The binder covers a largely hydrophobic patch on Alba, a DNA/RNA-binding protein from a Candidatus Bathyarchaeota archaeon. The patch spans helical surface and neighbouring loop residues, with polar and charged groups at its rim.

The target sequence is: MSNNIVYIGSKPAMSYCTAVLQVMADNDSVKLMARGRAISHAVDVAEITRNRFLTDLVVDSIEIGTEELESERGEPRNVSNITITLKK

The starting design, a 91-residue minibinder, is: SVERRRRALERLKEAVAELAPDNEAVKQLLSDLEKNIKNPRMFAAFIALLLYEAARHSAELAKAVLKYLGDEISEEERAEFEAQIAELESQ

Co-folded model of the target and the binder:
Amino acid sequence: MSNNIVYIGSKPAMSYCTAVLQVMADNDSVKLMARGRAISHAVDVAEITRNRFLTDLVVDSIEIGTEELESERGEPRNVSNITITLKK
Amino acid sequence: SVERRRRALERLKEAVAELAPDNEAVKQLLSDLEKNIKNPRMFAAFIALLLYEAARHSAELAKAVLKYLGDEISEEERAEFEAQIAELESQ
Repeated sequence: MSNNIVYIGSKPAMSYCTAVLQVMADNDSVKLMARGRAISHAVDVAEITRNRFLTDLVVDSIEIGTEELESERGEPRNVSNITITLKK
Repeated sequence: SVERRRRALERLKEAVAELAPDNEAVKQLLSDLEKNIKNPRMFAAFIALLLYEAARHSAELAKAVLKYLGDEISEEERAEFEAQIAELESQ
């Protein structure tokens, strides 16, 4: 099940930190997933959470990849993605 | 103790109702604190996040959070937030 996934978009970093804390209240790990321009924001959320809110949290893995998505005009395009796994 | 945390949280909820009744982020964090009241580690983590949001709202709200919940976070964290509030008040 995907109870431990936080999808990172364009909201402020602190709103995602809130979601990460909510996941970590009930889970041993969390996955932060982001695409394209949101990737740097996902790294920011992971680092803020680890350094300010849950200082015993470690980066378990970082995985990168490529997805094919449909553009606004209906044409396929490739976009980079990231999955950052944090655990206690 | 949970009873101490619950009493403190109820006092803070009253202050939030006066100081920031329309701040949805702060209201969500009060709910998160209540849900985690039996987990001291998570309770303290949500207090830290609440302090960041409260300071963005006003120095008065951040001071209320420290007044009622400041004993639930580390002395180092408390000192950091006290300094941030003092900076806000100097503006």

All structures and binding outcomes here are computed predictions, with no experiment behind them.

At the start, the binder's third helix lays Met42, Ala45, Phe46, Ala48, Leu49 and Tyr52 across the surface around the target's Leu21 and Phe53. Binder Arg41 forms a salt bridge with target Asp56, and Asp32, on the binder's second helix, hydrogen-bonds to target Gln22. Each step makes several swaps in the parent, meaning the best design so far. Swaps always name binder positions.

## Step 1

Q: Is the N36S+F46Y+L49F+Y52W variant predicted to be a poorer binder than the parent?

A: Yes, a far poorer one, so the parent stays. Binder Leu49 normally nestles among target Cys17, Thr18, Leu21 and Phe53, flanked on its own helix by Phe46 and Tyr52. Enlarging all three may overcrowd this face, but the variant cannot be placed reliably, so that is only an inference.

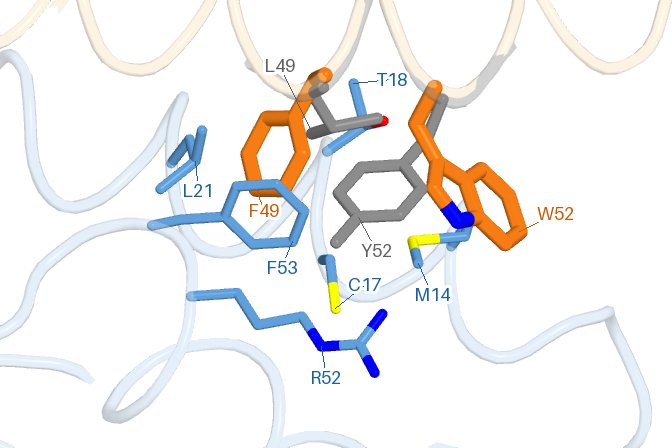
L49F and Y52W are laid onto the parent's pose near target Met14, Leu21 and Phe53, with old side chains gray, new ones orange and target residues blue. Throughout, dashed lines are the polar contacts of just the one model drawn; the text counts only contacts that most of the models share.

## Step 2

Q: In your view, does Q28S+R41K+F46I+L49Y make the modelled binder stick better?

A: No, predicted binding is much worse, and the swaps are dropped. No dependable arrangement emerges. Binder position 46 loses the ring that lies against target Leu21 and Gln22, while tyrosine at 49 may bring too much bulk and polarity to a mostly oily site.

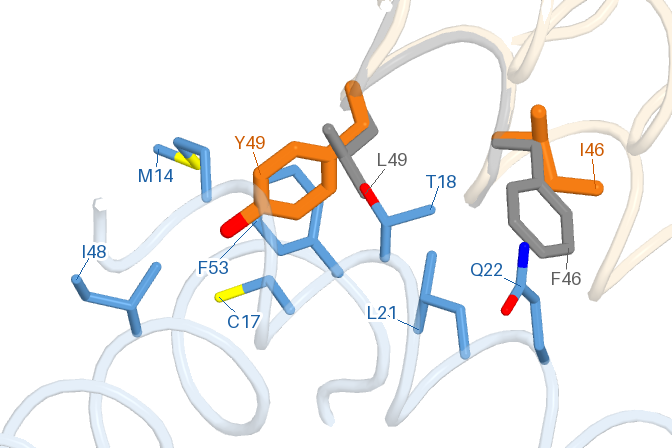
L49Y and F46I are overlaid on the parent's pose beside target Thr18, Leu21 and Gln22.

## Step 3

Q: Does A45F+F46I+L49D compromise predicted recognition of the target?

A: Yes, severely, and the parent is kept. The variant's position is uncertain, but the parent suggests two causes. Aspartate at binder 49 would bury a charge among hydrophobic groups, and phenylalanine may not fit where the binder's small Ala45 meets target Leu21.

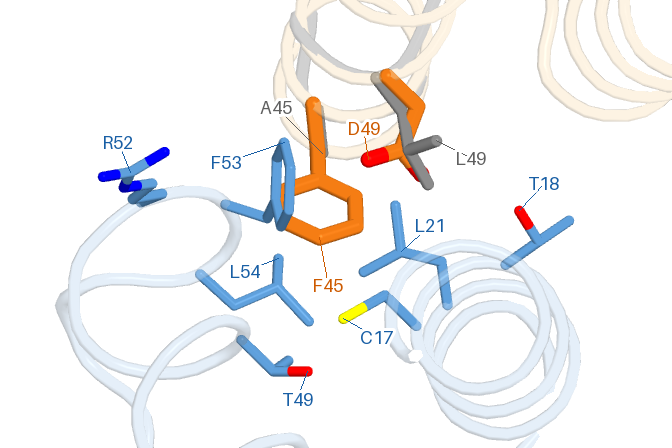
L49D and A45F appear on the parent's pose with target Cys17, Leu21, Phe53 and Leu54.

## Step 4

Q: Does A45K+L49F+E53S favour computed binding or disfavour it?

A: It strongly disfavours it, so nothing carries forward. The model finds no convincing fit. A long, charged lysine facing target Leu21 is a plausible cause, as is the rigid ring replacing binder Leu49. The parent's Glu53 only grazes target Met14, so there is less contact to lose there.

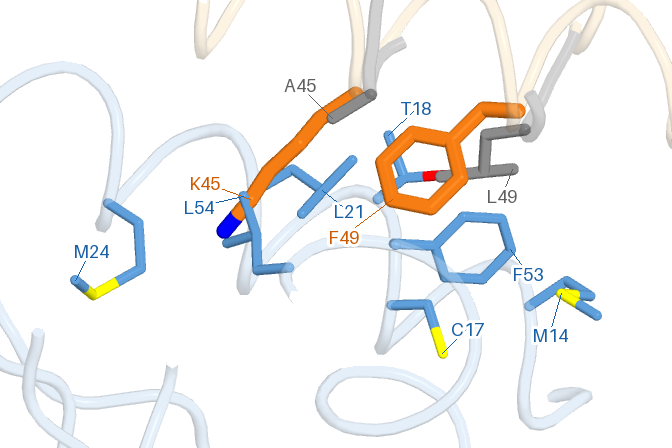
L49F and A45K are laid onto the parent's pose near target Leu21, Met24 and Phe53.

## Step 5

Q: Is R41Y+M42H+F46N expected to bind more poorly than the parent?

A: Yes, far more poorly, and it is set aside. Binder Met42 normally rests against target Leu21, Met24, Ala25 and Leu54. The swaps make both it and binder Phe46 more polar and remove the charge paired with target Asp56, which together may explain why no trustworthy complex results.

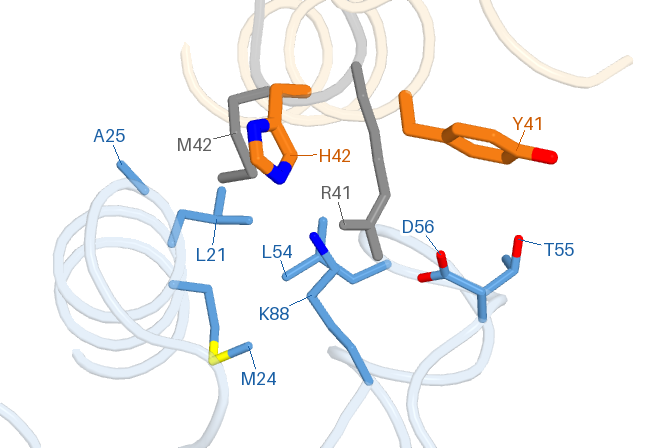
M42H and R41Y are shown with target Met24, Ala25, Leu54 and Asp56.

## Step 6

Q: Would you expect F46I+L49F+Y52W to make the binder stick better?

A: No, modelled binding is much worse, and the parent remains. These swaps stay hydrophobic, yet the binder's placement becomes unreliable, suggesting that shape matters as well as oiliness. Tryptophan may also fail to reproduce the hydrogen bond from binder Tyr52 to target Arg52.

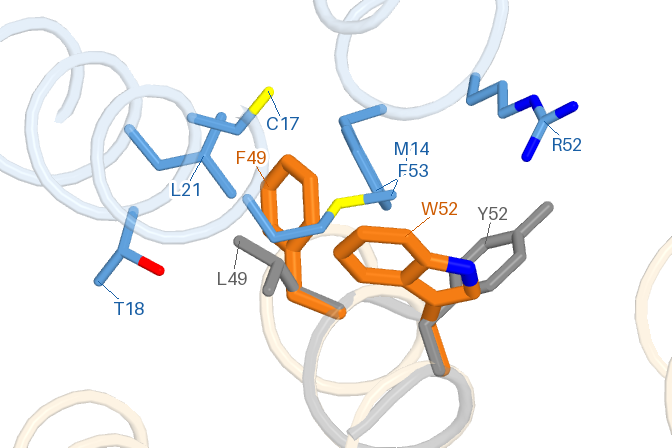
L49F and Y52W are overlaid on the parent's pose by target Met14, Arg52 and Phe53.

## Step 7

Q: Does D32V+R41W+Y52A+E53L compromise recognition in the model?

A: Yes, greatly, so the swaps are discarded. Binder Trp41 leans on target Leu54 and Lys88 but gives up the salt bridge to Asp56. Binder Val32 loses the hydrogen bond to target Gln22, and binder Ala52 hardly reaches the surface tyrosine covers. Binder Met42 also slips off target Leu54. New packing of binder Leu53 against target Met14 apparently cannot compensate.

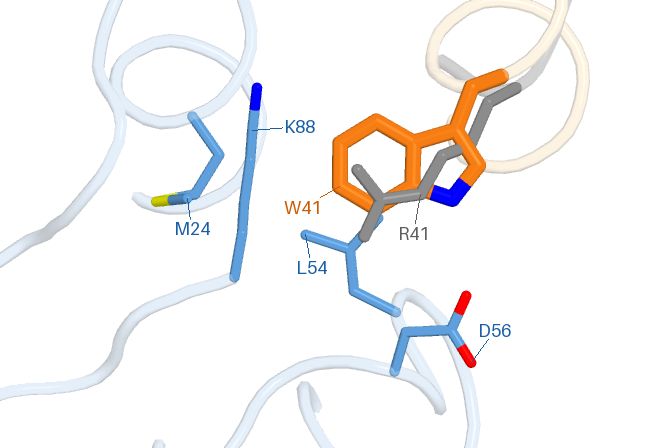
R41W is shown with target Met24, Leu54, Asp56 and Lys88.

## Step 8

Q: Does M42G+Y52I+E53M favour predicted binding or disfavour it?

A: It disfavours it heavily, and the parent stands. The binder settles differently: its Gly42 makes no lasting contact, its Ile52 meets target Leu21, and its Met53 meets target Leu21 and Phe53. Trimming large side chains at both ends of the binding face probably removes what holds it in register.

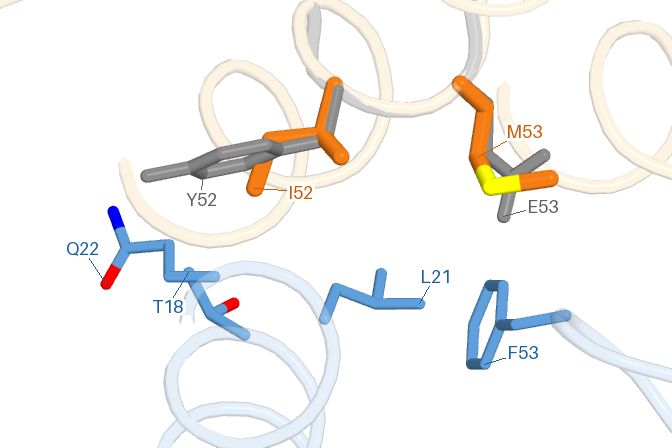
Y52I and E53M appear near target Leu21 and Phe53, with the parent laid onto the variant's pose.

## Step 9

Q: Is the D32L+M42I+E72D variant a poorer predicted binder than the parent?

A: No, it is a better one and becomes the parent. Binder Leu32 still lies against target Gln22, though without aspartate's hydrogen bond. Binder Ile42 keeps methionine's contact with target Met24 and Ala25, but not Leu21 or Leu54. Binder position 72 sits in a loop off the interface. The contacts alone do not explain the gain. Leucine may be easier to bury than aspartate, and isoleucine is less floppy than methionine, but no swap is tested alone.

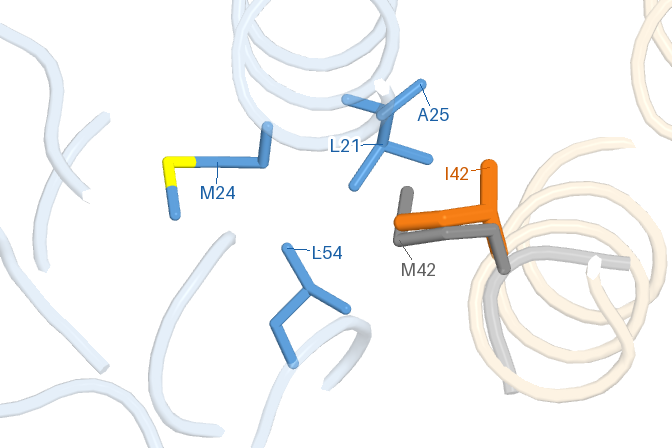
M42I is shown with target Leu21, Met24, Ala25 and Leu54.

## Step 10

Q: What is your view of L12M+Y68R+D72E: does the modelled binder stick better?

A: No, predicted binding stays roughly where it is, and the parent is retained. These positions lie in the binder's first helix, fourth helix and a loop. None holds a contact with the target before or after, which fits the lack of change.

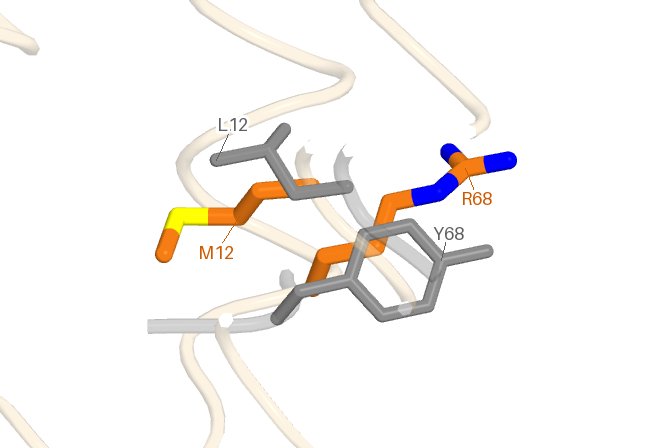
L12M and Y68R are shown, with no target residue near enough to draw.

## Step 11

Q: Is L32Y+A48E+Y52D predicted to compromise recognition?

A: Yes, badly, and the parent stays. The complex is too uncertain to read. In the parent, binder Ala48 touches target Phe53 and binder Tyr52 touches target Met14, and acids probably suit neither hydrophobic partner. Tyrosine at binder 32 also adds bulk beside target Gln22.

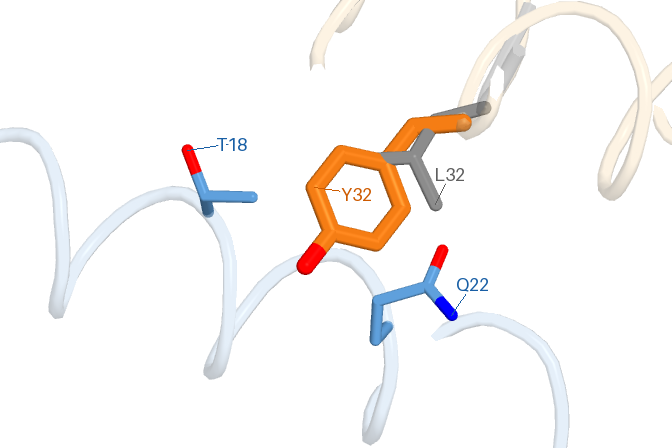
L32Y is shown with target Thr18 and Gln22.

## Step 12

Q: Does L29M+N36D+E53N favour or disfavour modelled binding?

A: It sharply disfavours it and is not kept. Binder Leu29, Asn36 and Glu53 merely brush target Thr18, Ala25 and Met14, respectively, yet the variant has no reliable placement. Such light contacts do not explain so large a loss.

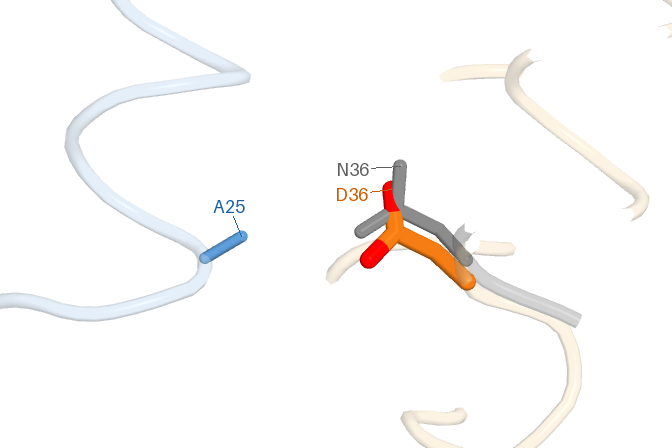
N36D is shown beside target Ala25.

## Step 13

Q: Is N36Y+R41A+A48V+L49F computed to be a poorer binder than the parent?

A: Yes, far poorer, so the parent continues. Alanine at binder 41 cannot pair with target Asp56, and larger residues at binder 48 and 49 may crowd target Phe53. Without a credible structure, these causes remain conjecture.

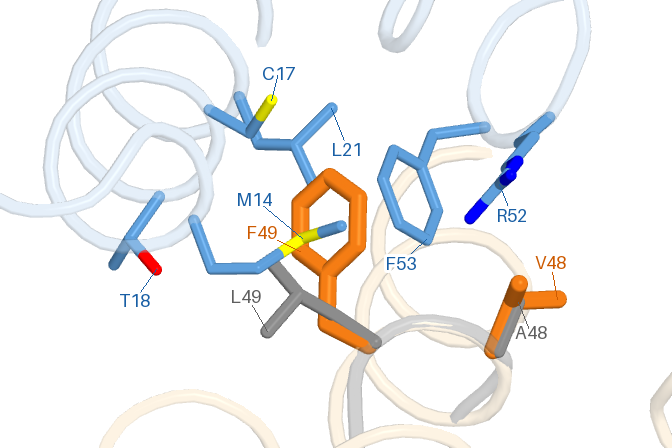
L49F and A48V are laid onto the parent's pose near target Cys17, Thr18 and Phe53.

## Step 14

Q: Do you expect L32I+N36R+R41F+L49T to tighten the binder's hold?

A: No, predicted binding is much worse, and the swaps are dropped. The model cannot seat the variant with any certainty. The salt bridge to target Asp56 is again removed, and threonine may be too short and polar to replace binder Leu49 against target Cys17, Thr18 and Phe53.

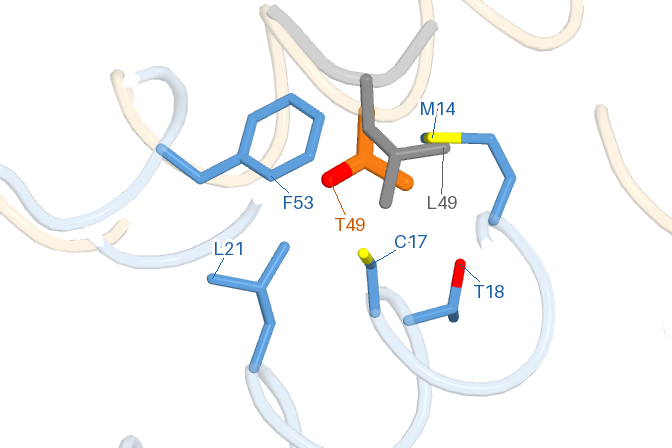
L49T is shown with target Cys17, Thr18, Leu21 and Phe53.

## Step 15

Q: Does R41E+F46I+L49E compromise computed recognition?

A: Yes, by a wide margin, leaving the parent in place. The binder shifts so that its Glu49 hydrogen-bonds to the backbone of target Ala13 and Met14, and its Ile46 lands on Met14. The original seat probably becomes costly because binder Glu41 would repel target Asp56 and binder Glu49 would be buried.

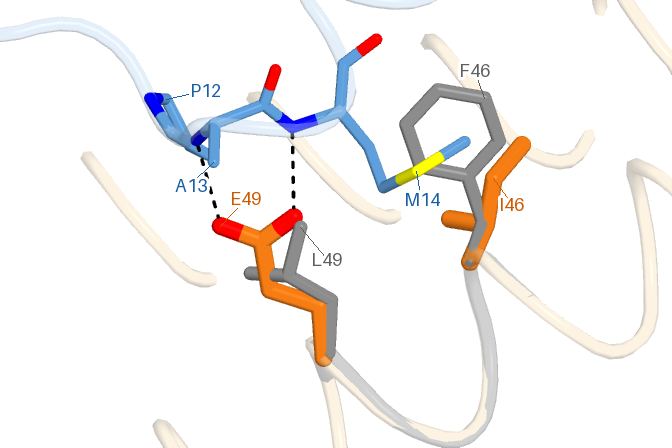
L49E and F46I appear by target Pro12, Ala13 and Met14, with the parent laid onto the variant's pose.

## Step 16

Q: Is R41T+A45I+L49N expected to favour binding or disfavour it?

A: The prediction is strongly against it, and the parent is kept. The binder moves, with its Thr41 on target Lys11, its Ile45 on target Lys11, Ser15 and Tyr16, and its Asn49 hydrogen-bonded to the backbone of target Ile5 and Tyr7. These contacts seem a poor exchange for the hydrophobic patch and salt bridge.

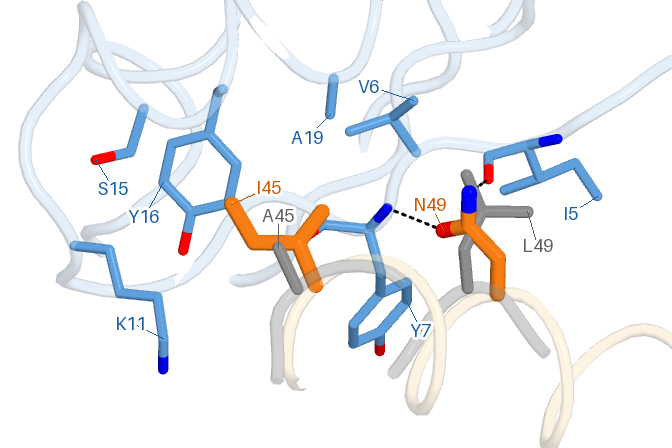
L49N and A45I appear by target Ile5, Tyr7, Lys11 and Tyr16, with the parent laid onto the variant's pose.

## Step 17

Q: Is the L19Y+A48R+L61F+Y68R variant modelled as a poorer binder than the parent?

A: No, it is a better one and takes over as the parent. Binder Arg48 rests on target Phe53, as alanine does, and adds a hydrogen bond to its backbone. Arginine suits such an edge because its hydrocarbon stem can pack while its tip donates hydrogen bonds. Binder Ile42 also gains contact with target Leu54. A48R is the likeliest contributor, although the other swaps, off the interface in the first and fourth helices, could help indirectly.

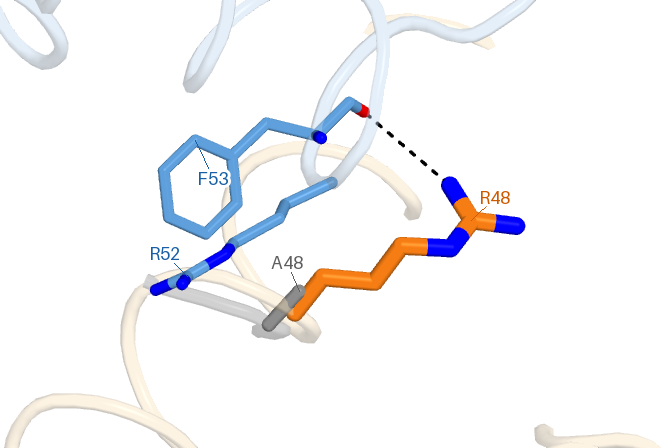
A48R is shown with target Arg52 and Phe53.

## Step 18

Q: In your judgement, does Q28N+R48Y+Y52E+R56L improve predicted binding?

A: No, it makes it much worse, and the parent stays. Binder Tyr48 still contacts target Phe53 but lacks the backbone hydrogen bond. Binder Glu52 keeps target Met14 and Phe53 but loses the packing against Arg52, despite their opposite charges. These losses seem to outweigh a new contact between binder Leu49 and target Met14.

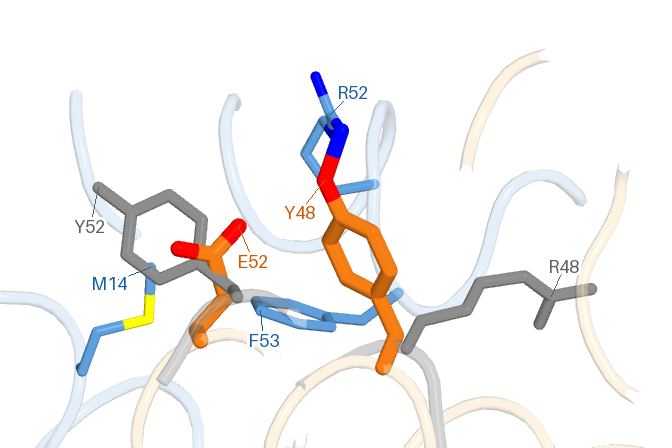
Y52E and R48Y are shown with target Met14, Arg52 and Phe53.

## Step 19

Q: Does N36F+F46I+L49F+Y52L compromise modelled recognition?

A: Yes, severely, and the swaps are not kept. No well-defined complex forms. In the parent, binder Phe46 spreads over target Thr18, Leu21 and Gln22, with binder Leu49 and Tyr52 following along the helix. Reversing this aromatic, aliphatic, aromatic pattern probably spoils the fit.

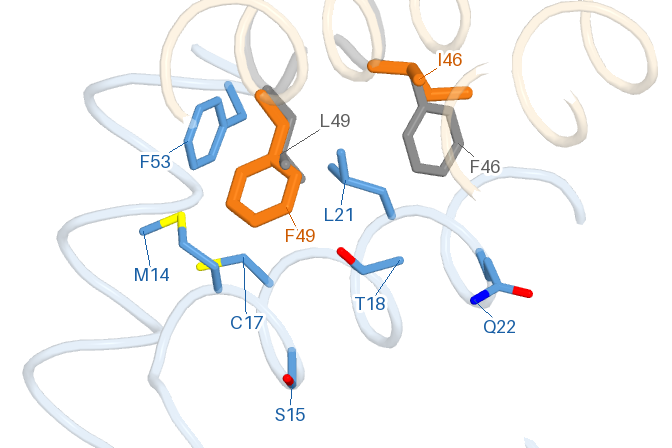
L49F and F46I are overlaid on the parent's pose near target Thr18, Leu21, Gln22 and Phe53.

## The resulting design

The best design is the one from step 17, carrying D32L+M42I+E72D and L19Y+A48R+L61F+Y68R. It is predicted to bind far better than the start, and its interface is modelled with confidence.

Its sequence is: SVERRRRALERLKEAVAEYAPDNEAVKQLLSLLEKNIKNPRIFAAFIRLLLYEAARHSAEFAKAVLKRLGDDISEEERAEFEAQIAELESQ

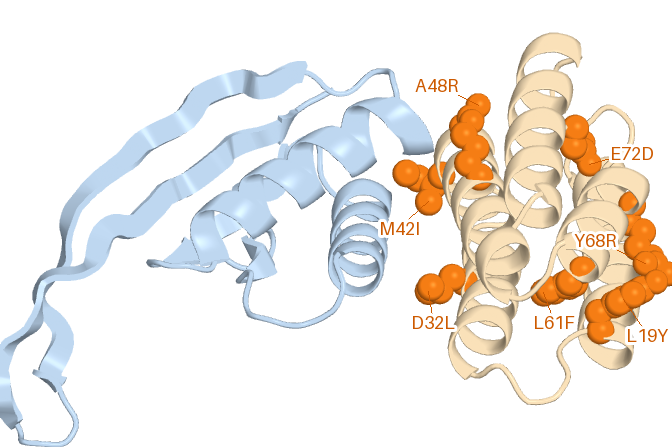
The whole complex shows the target in pale blue and the binder in pale orange, with side chains that differ from the start as orange spheres.

## What this target wants

The predictions favour a helix with a closely fitted hydrophobic centre. That means a small Ala45 against target Leu21, Phe53 and Leu54, an aromatic Phe46 over target Thr18, Leu21 and Gln22, and an aliphatic Leu49 against target Cys17, Thr18 and Phe53. At the ends, binder Ile42 covers target Met24, Ala25 and Leu54, and the ring of binder Tyr52 covers target Met14, Arg52 and Phe53.

At the rim, they favour arginines at binder 41, for the salt bridge to target Asp56, and at binder 48, for the backbone of target Phe53. Binder Leu32 adds packing against target Gln22.

They argue against charged or polar residues in the centre, extra bulk at binder 45 or 49, and cutting binder 42 or 52 down to a tiny residue. Every variant replacing binder Arg41, Ala45, Phe46, Leu49 or Tyr52 fares far worse, even with similar chemistry. Because those swaps always come in groups, the predictions support keeping this set together without showing that each member is indispensable.